The target is the heavy metal-binding domain-containing protein from Carnobacteriaceae.

Target sequence: MMLLTTTEHVVGYTIQKYCDVVFGEMMGFVEGLVDVAMDETELSDIREAAYLEMCMKASDLDANGIIGIRVHYQLLACGKVFVSCCGTAVKIEKA

Starting nanobody, numbered sequentially along its chain: QVQLQESGGGLVQPGGSLRLSCAASGTDVSRSYMGWYRQAPGKERELVASIFREIYIDYAESVEGRFTISRDNVKNTLYLQMNSLKPEDTAMYYCRDRLRGSWGQGTQVTVSS

In silico complex, binder last:
């Protein structure tokens, strides 16, 4: 299980290895106001897919955590949204 | 333009099985974030299962171990294998492309004796 945080440290854990900077990037569409039953999770779905991509890259580096996570949203024409997230893949152990 | 067409619903006895299909066009099911949702009468639509590329599959707690999401990349089709069906699984089932926000029209699953 990959531990995700925006902070530089995790209470009760020590960083054993800094693996690499990892990114997840995703493009999608937000139509929110067109269908109320469908709108509340659209941006969250795009962000979640970006996170999943980032986690895959961290897992390929044998990391068990990603620290310092930052998320950027870019709204483009016609409801198109670009989501980028990044963080530092690390190996952590309970202190 | 994404189009999603569900099929495979029907009437089944408790303990039975069904396989739902979602034929897709205008999107690539192998690369998108796809999901199956269901809505019982008088209830909110809920996520049942989701799949993202080769890296993520997840299920609602209520169906885990009984339902299996899969896809056929050649046919561009999403599937939901539903085993050990219960009356509480009775609902309209929808396929969704979660990155494009597109929904299918739904297929009815009814589990009753």
């Amino acid at each position: 299980m990959m531990l995700l945080t925006t902070t530089e440290h995790v209470v009760g854990y020590t960083i054993q290895k800094y693996c690499d900077v990892v990114f997840g990037e995703m493009m999608g569409f937000v139509e929110g106001l067109v269908d109320v039953a469908m709108d509340e999770t659209e941006l969250s779905d795009i962000r979640e897919a970006a996170y999943l991509e980032m986690c895959m890259k961290a897992s390929d580096l044998d990391a068990n955590g990603i620290i310092g996570i930052r998320v950027h949203y870019q709204l483009l024409a016609c409801g198109k949204v670009f989501v980028s997230c990044c963080g530092t893949a690390v190996k952590i152990e309970k202190a | 333009q994404v189009q999603l067409q569900e099929s495979g619903g029907g009437l089944v006895q408790p303990g039975g099985s069904l396989r739902l299909s979602c034929a897709a066009s205008g999107t690539d099911v192998s690369r998108s974030y796809m999901g199956w949702y269901r809505q019982a009468p008088g209830k909110e639509r809920e996520l049942v299962a989701s799949i993202f590329r080769e890296i993520y599959i997840d299920y609602a707690e209520s169906v885990e171990g009984r339902f299996t999401i899969s896809r056929d990349n050649v046919k561009n089709t999403l599937y939901l294998q539903m085993n050990s069906l219960k009356p509480e699984d009775t609902a309209m089932y929808y396929c969704r492309d979660r990155l494009r926000g597109s929904w299918g029209q739904g297929t009815q699953v009814t589990v009753s004796s």

All structures and binding effects described here were computed, and none was measured.

The first variant combined two swaps in the binder's CDR3, Leu99 to Thr and Arg100 to Gln, and predicted affinity fell sharply. In the starting design, which served as the template, Leu99 lay against target Met26 and Ile46 and shared a backbone hydrogen bond with target Phe29, while binder Arg100 rested on Phe29. The variant could not be placed reliably on the target. Threonine offers less nonpolar surface than leucine and glutamine is shorter than arginine, so either swap could have been responsible.

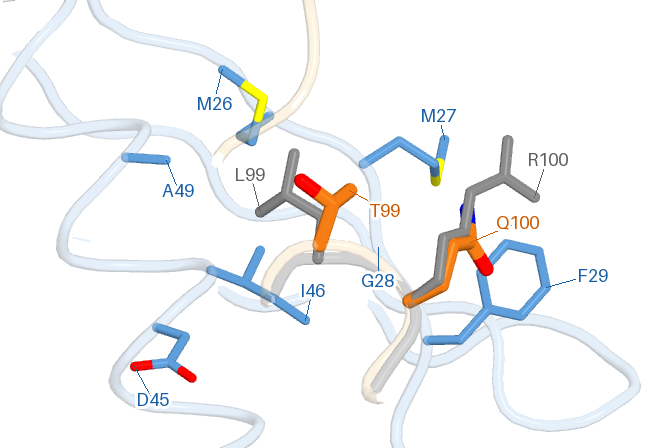
Leu99 to Thr and Arg100 to Gln are overlaid on the template's pose, with old side chains in gray, new ones in orange, and target residues including Met26, Phe29 and Ile46 in blue. Only one of the repeated predictions is pictured each time, with dashes for its possible hydrogen bonds; a bond that most other predictions lack is treated as absent in the text.

Pairing Tyr56 to Phe in CDR2 with Arg98 to Tyr in CDR3 was predicted to diminish binding greatly. Binder Tyr56 had touched target Leu52, and binder Arg98 had formed salt bridges with target Asp45 and Glu48. No dependable pose emerged. Losing a positive charge beside two acidic residues was a plausible cause, although the paired swaps left this unproven.

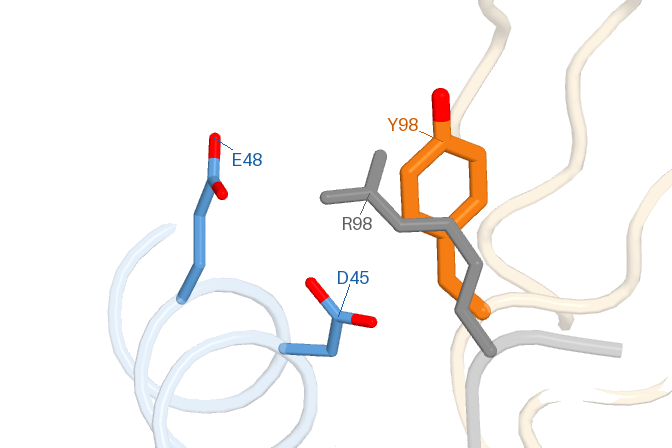
Arg98 to Tyr is shown beside target Asp45 and Glu48.

With Tyr33 to Ala in CDR1, the design ranked far lower than the template. The tyrosine had both leaned on target Glu48 and hydrogen-bonded to it. Alanine has neither the ring nor the hydroxyl for that job, which may explain why the binder found no clear position.

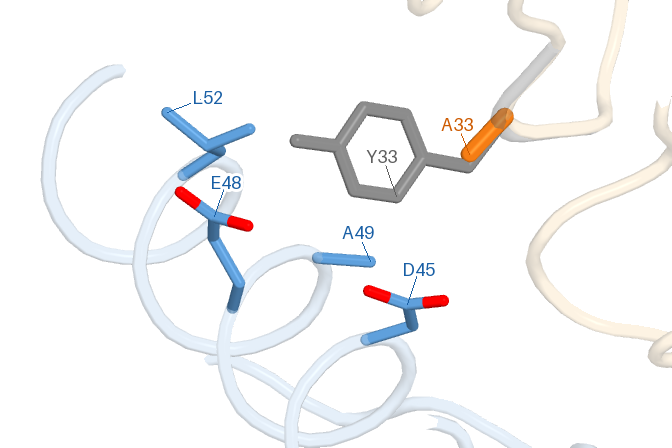
Tyr33 to Ala is superimposed on the template's pose near target Asp45, Glu48, Ala49 and Leu52.

Tyr33 to Ser was predicted to be strongly deleterious, and the arrangement of the complex became uncertain. Serine retains a hydroxyl but holds it close to the backbone, probably too far from target Glu48. A functional group is of little use if the side chain cannot deliver it to its partner.

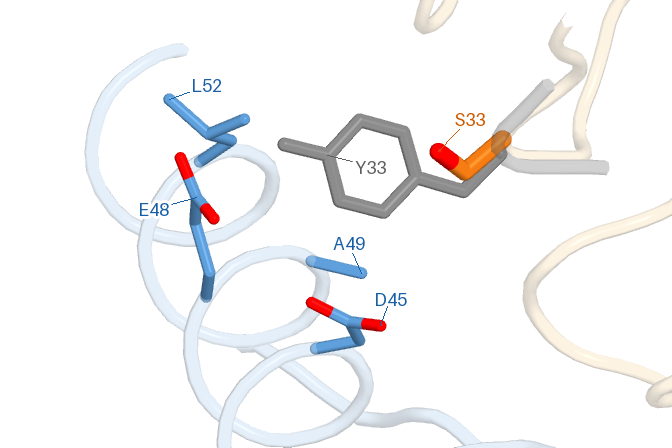
Tyr33 to Ser appears with target Asp45, Glu48, Ala49 and Leu52.

Swapping Ile55 to Ser in CDR2 was predicted to be neutral, and the template was kept. Isoleucine had nestled against Leu52 and Met56 on the target helix, whereas serine made no lasting contact. Meanwhile, binder Arg53 gained a salt bridge to target Glu53, and binder Arg53 and Tyr56 both met target Met56. These neighbors may have made up for the lost packing.

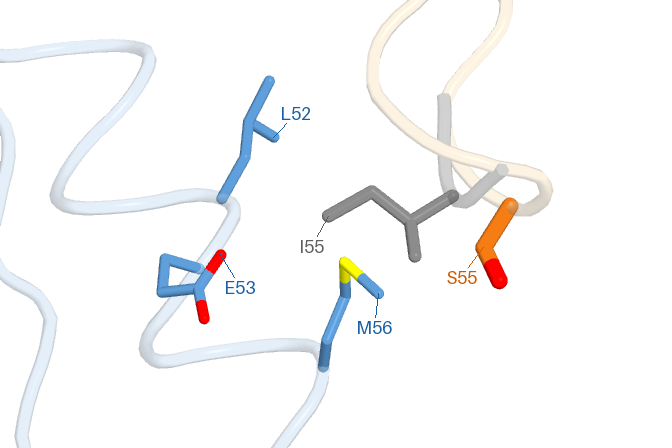
Ile55 to Ser is drawn with target Leu52, Glu53 and Met56.

Predicted affinity fell with the swap of binder Tyr56 to Met. The aromatic ring had rested on target Leu52, and the methionine variant gave no trustworthy pose. Although methionine is hydrophobic, its flexible chain may have been a poor substitute for a flat, rigid surface.

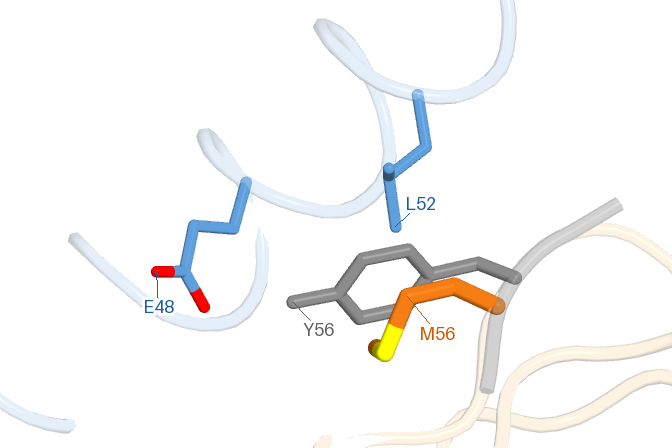
Tyr56 to Met is shown near target Glu48 and Leu52.

A variant carrying Arg31 to Met in CDR1 and Ile55 to Phe in CDR2 was predicted to boost binding, and it became the template. Binder position 31 had no persistent contact before or after. Phe55 kept the contacts with target Leu52 and Met56 and also reached target Cys55. Nearby, binder Phe52 picked up target Met56, and binder Arg53 formed a salt bridge with target Glu53. The larger ring plausibly covered this nonpolar stretch of helix more fully, but neither swap was tested alone, so the gain belonged to the pair.

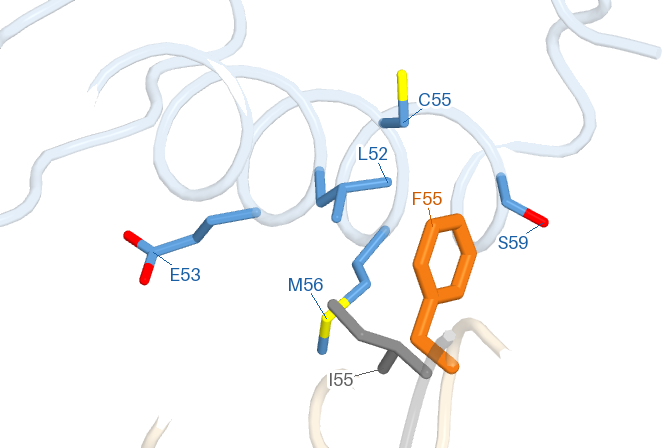
Ile55 to Phe appears alongside target Leu52, Glu53, Cys55, Met56 and Ser59.

On the new template, Arg53 to Trp in CDR2 ranked lower. Tryptophan lay against target Met26, Glu53 and Met56, but the salt bridge to Glu53 disappeared and binder Phe52 lost its contact with Met56. The added packing apparently did not repay those losses, a reminder that touching more residues need not improve a design.

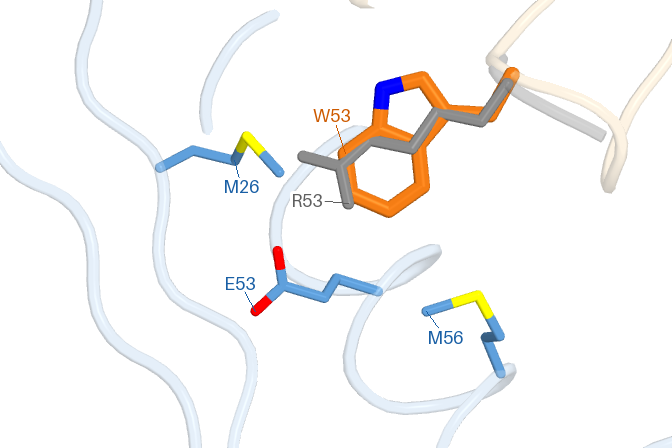
Arg53 to Trp is pictured with target Met26, Glu53 and Met56.

Changing binder Tyr33 to His made predicted affinity fall steeply. In this template, the tyrosine hydrogen-bonded to target Glu48 and sat against target Ala49 and Leu52. With histidine, no convincing complex was obtained. Its ring can form hydrogen bonds, but it is smaller and more polar, and probably could not serve the acid and the nonpolar patch at once.

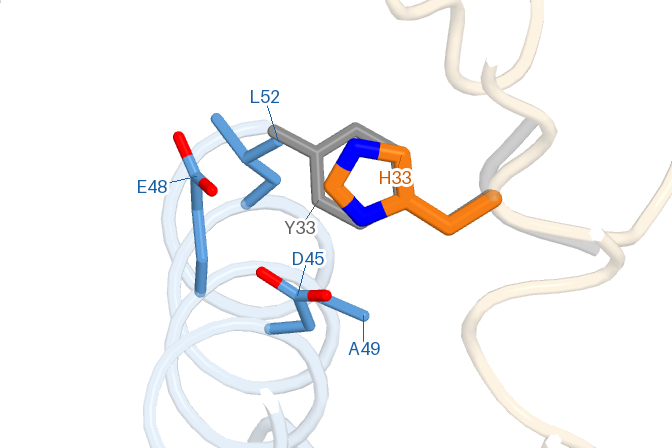
Tyr33 to His is shown with target Asp45, Glu48, Ala49 and Leu52.

Leu99 to Tyr in CDR3 was predicted to be highly deleterious. Leucine had fitted against target Met26 and Ile46, while the variant's placement was unresolved. A bulky ring with a polar tip may have crowded that site and disturbed the backbone hydrogen bond to target Phe29.

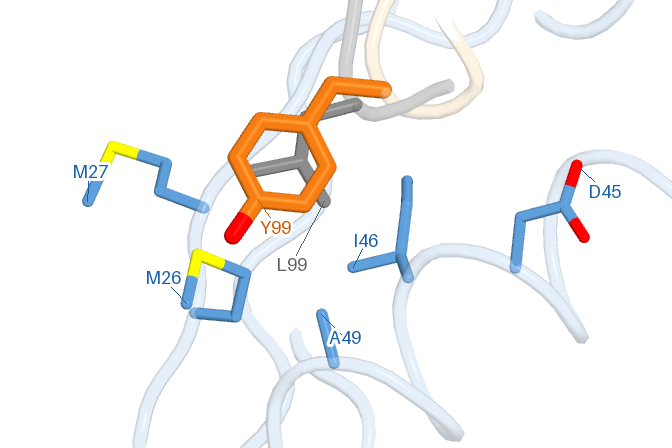
Leu99 to Tyr is drawn among target Met26, Met27, Asp45, Ile46 and Ala49.

Phe52 to Tyr in CDR2 left predicted affinity about level and was not carried forward. The tyrosine gained a hydrogen bond to target Glu53 and still touched target Met26, Leu52 and Glu53. However, it gave up target Ala49 and Met56, and binder Tyr33 also lost Ala49. The new polar bond seemed to be offset by poorer nonpolar packing.

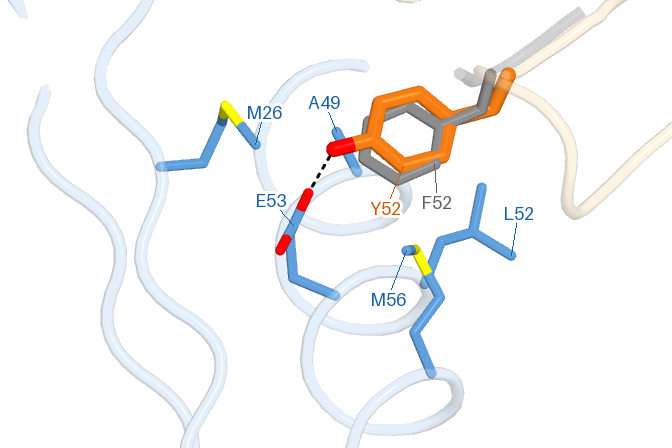
Phe52 to Tyr appears with target Met26, Ala49, Leu52, Glu53 and Met56.

Together, the binder swaps Tyr33 to Ser and Phe55 to Tyr ranked far lower. Tyr33 had engaged target Glu48, Ala49 and Leu52, and Phe55 had covered target Leu52, Cys55 and Met56. The variant had no well-defined pose. Because serine at position 33 had already been very damaging alone on the earlier template, this result said little about tyrosine at position 55.

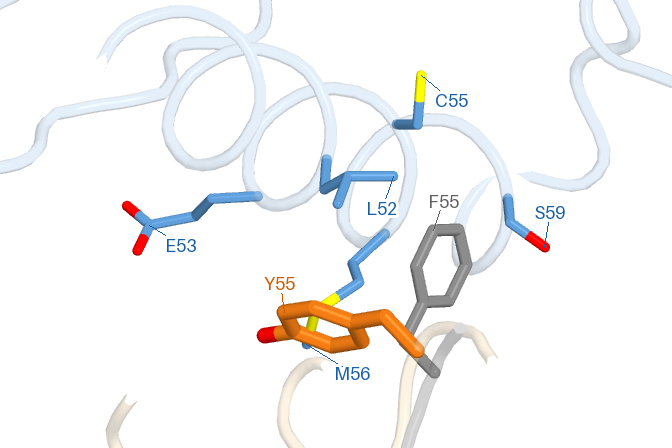
Phe55 to Tyr is overlaid on the template's pose near target Leu52, Cys55 and Met56.

Binder Leu99 to Arg was predicted to diminish binding severely. The leucine's packing partners, target Met26 and Ile46, are nonpolar and offer little to stabilize a charge. The variant could not be positioned with confidence, consistent with a long, charged side chain being unsuited to this spot despite the acidic residues nearby.

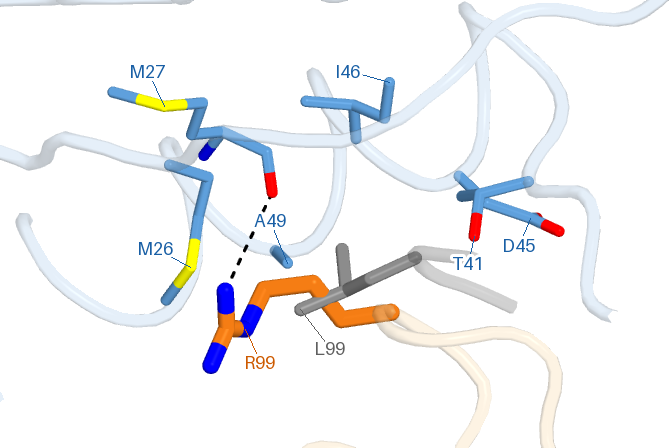
Leu99 to Arg is shown with target residues including Met26, Thr41, Asp45 and Ile46.

With Gly101 to Thr in CDR3, predicted affinity rose, and this variant became the template. Glycine had made no sustained contact, whereas threonine settled against target Phe29 at the end of a strand and against Val30 and Glu31 in the adjoining target loop. Binder Phe52 lost its contact with target Met56, but extending the interface from a previously idle position appeared to outweigh that cost.

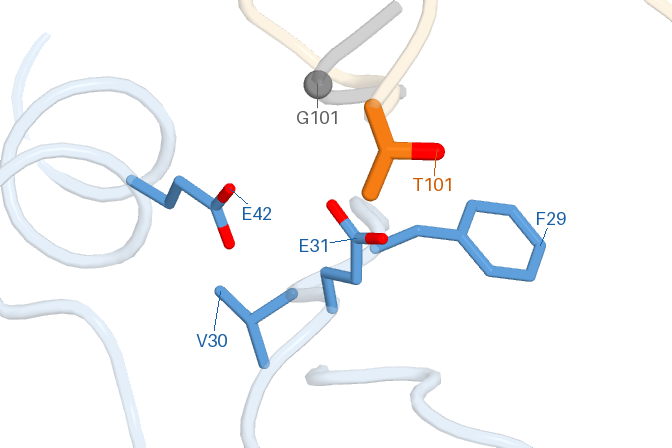
Gly101 to Thr is pictured beside target Phe29, Val30, Glu31 and Glu42.

Arg96 to Ser in CDR3 ranked far below the updated template. The arginine had formed salt bridges with target Glu42 and Asp45 in the starting design, but by now it only grazed them. Even so, the serine variant lacked a reliable pose. Such faint contacts did not explain so large a loss; the residue may have supplied longer-range attraction to the acidic patch or supported the shape of CDR3.

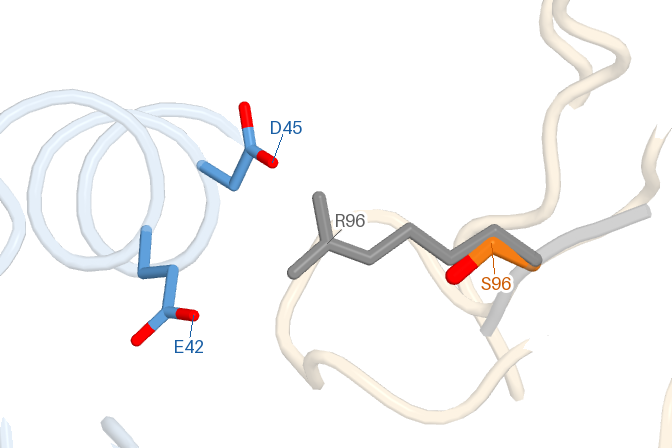
Arg96 to Ser is superimposed on the template's pose near target Glu42 and Asp45.

The binder swap Tyr33 to Gln was predicted to be severely deleterious, leaving no settled pose. Glutamine could in principle donate a hydrogen bond to target Glu48, but it has no ring to lay against target Ala49 and Leu52. Taken with alanine, serine and histidine, it suggested that this position needed tyrosine's combination of reach, hydroxyl and broad nonpolar face.

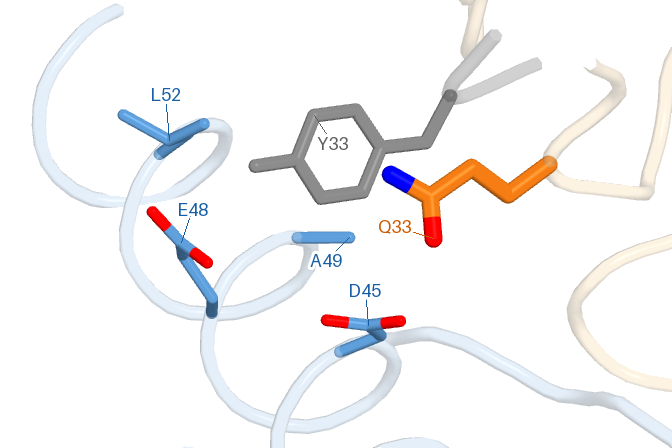
Tyr33 to Gln is drawn with target Asp45, Glu48, Ala49 and Leu52.

Leu99 to Arg was tried on the template that now carried Thr101, and predicted affinity again fell sharply. Binder Leu99 had still been held by target Met26, Ile46 and the Phe29 backbone, and arginine once more left the complex ill defined. The added contacts two residues along evidently did not make the leucine dispensable.

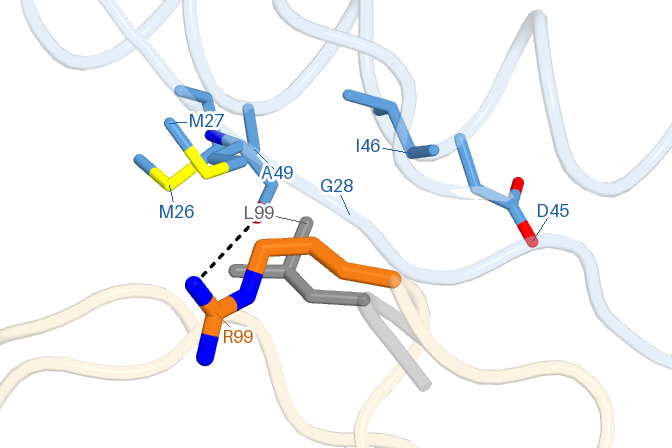
Leu99 to Arg appears among target residues including Met26, Gly28, Asp45 and Ile46.

Binder Arg96 to Lys was predicted to be beneficial and was adopted into the template. Arginine had only brushed target Glu42 and Asp45, and lysine made no consistent target contact, so direct contacts did not account for the gain. Unlike serine, lysine preserves a long, positively charged side chain, which suggested that charge or length mattered here more than a particular salt bridge.

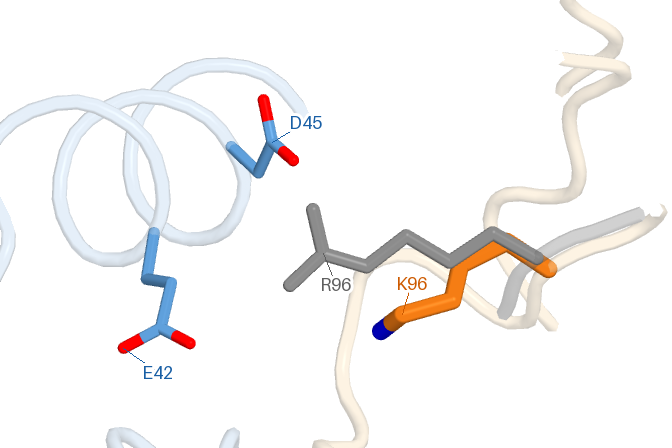
Arg96 to Lys is shown near target Glu42 and Asp45.

Swapping binder Arg98 to Ile produced a variant that ranked much lower. Arginine had lain along target Asp45 and formed salt bridges with both Asp45 and Glu48. Isoleucine is short, branched and uncharged, and no credible pose was found with it. This single swap supported the earlier suspicion that these target acids needed a positive partner.

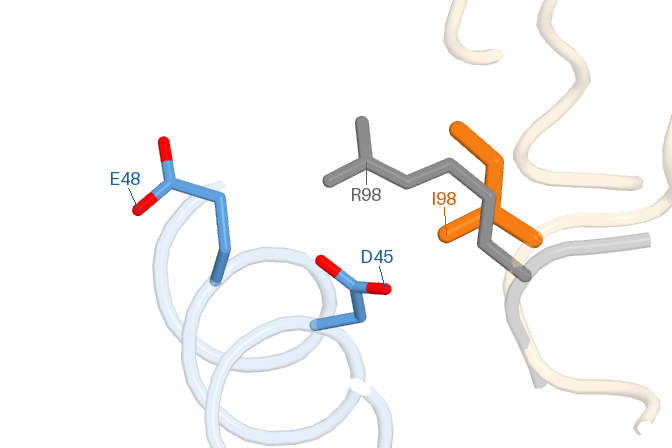
Arg98 to Ile is pictured with target Asp45 and Glu48.

The best design overall carried Arg31 to Met, Ile55 to Phe, Arg96 to Lys and Gly101 to Thr. It ranked far higher than the starting nanobody, although its interface was predicted with only moderate confidence.

Final sequence: QVQLQESGGGLVQPGGSLRLSCAASGTDVSMSYMGWYRQAPGKERELVASIFREFYIDYAESVEGRFTISRDNVKNTLYLQMNSLKPEDTAMYYCKDRLRTSWGQGTQVTVSS

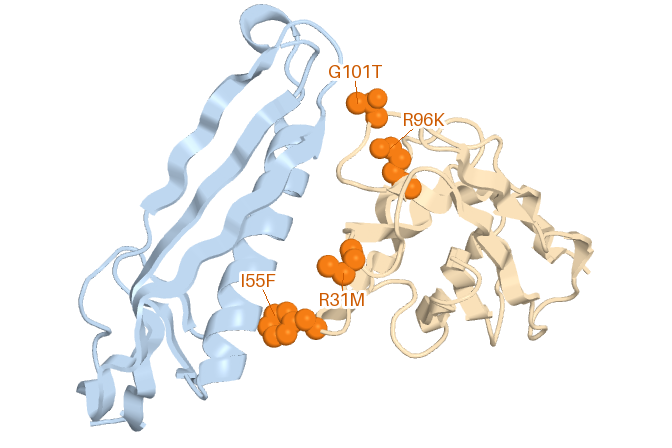
The whole final complex is shown with the target in pale blue, the binder in pale orange and the side chains that differ from the start as orange spheres.

Against this target, the predictions favored a binder that matched both the acidic and the nonpolar parts of the site. On the acidic part, they favored arginine at binder position 98 to bridge target Asp45 and Glu48, and tyrosine at 33 to bond with Glu48 while covering target Ala49 and Leu52. They also preferred arginine at 53, opposite target Glu53, and a long, positive side chain at 96, where lysine ranked highest despite making no lasting contact.

On the nonpolar part, they favored leucine at binder position 99, set against target Met26 and Ile46 with its backbone bonded to target Phe29. Aromatic rings at binder positions 52, 55 and 56 suited the surface around target Leu52, though Phe55 was only assessed together with Met31, and serine at 55 was tolerated in the starting design. Threonine at 101 extended the interface over target Phe29, Val30 and Glu31, alongside binder Arg100.

The swaps to avoid, by these predictions, were those that shortened binder Tyr33, removed the positive charge at 53, 96 or 98, put a bulky or charged residue at 99, or traded the ring at 56 for a flexible chain.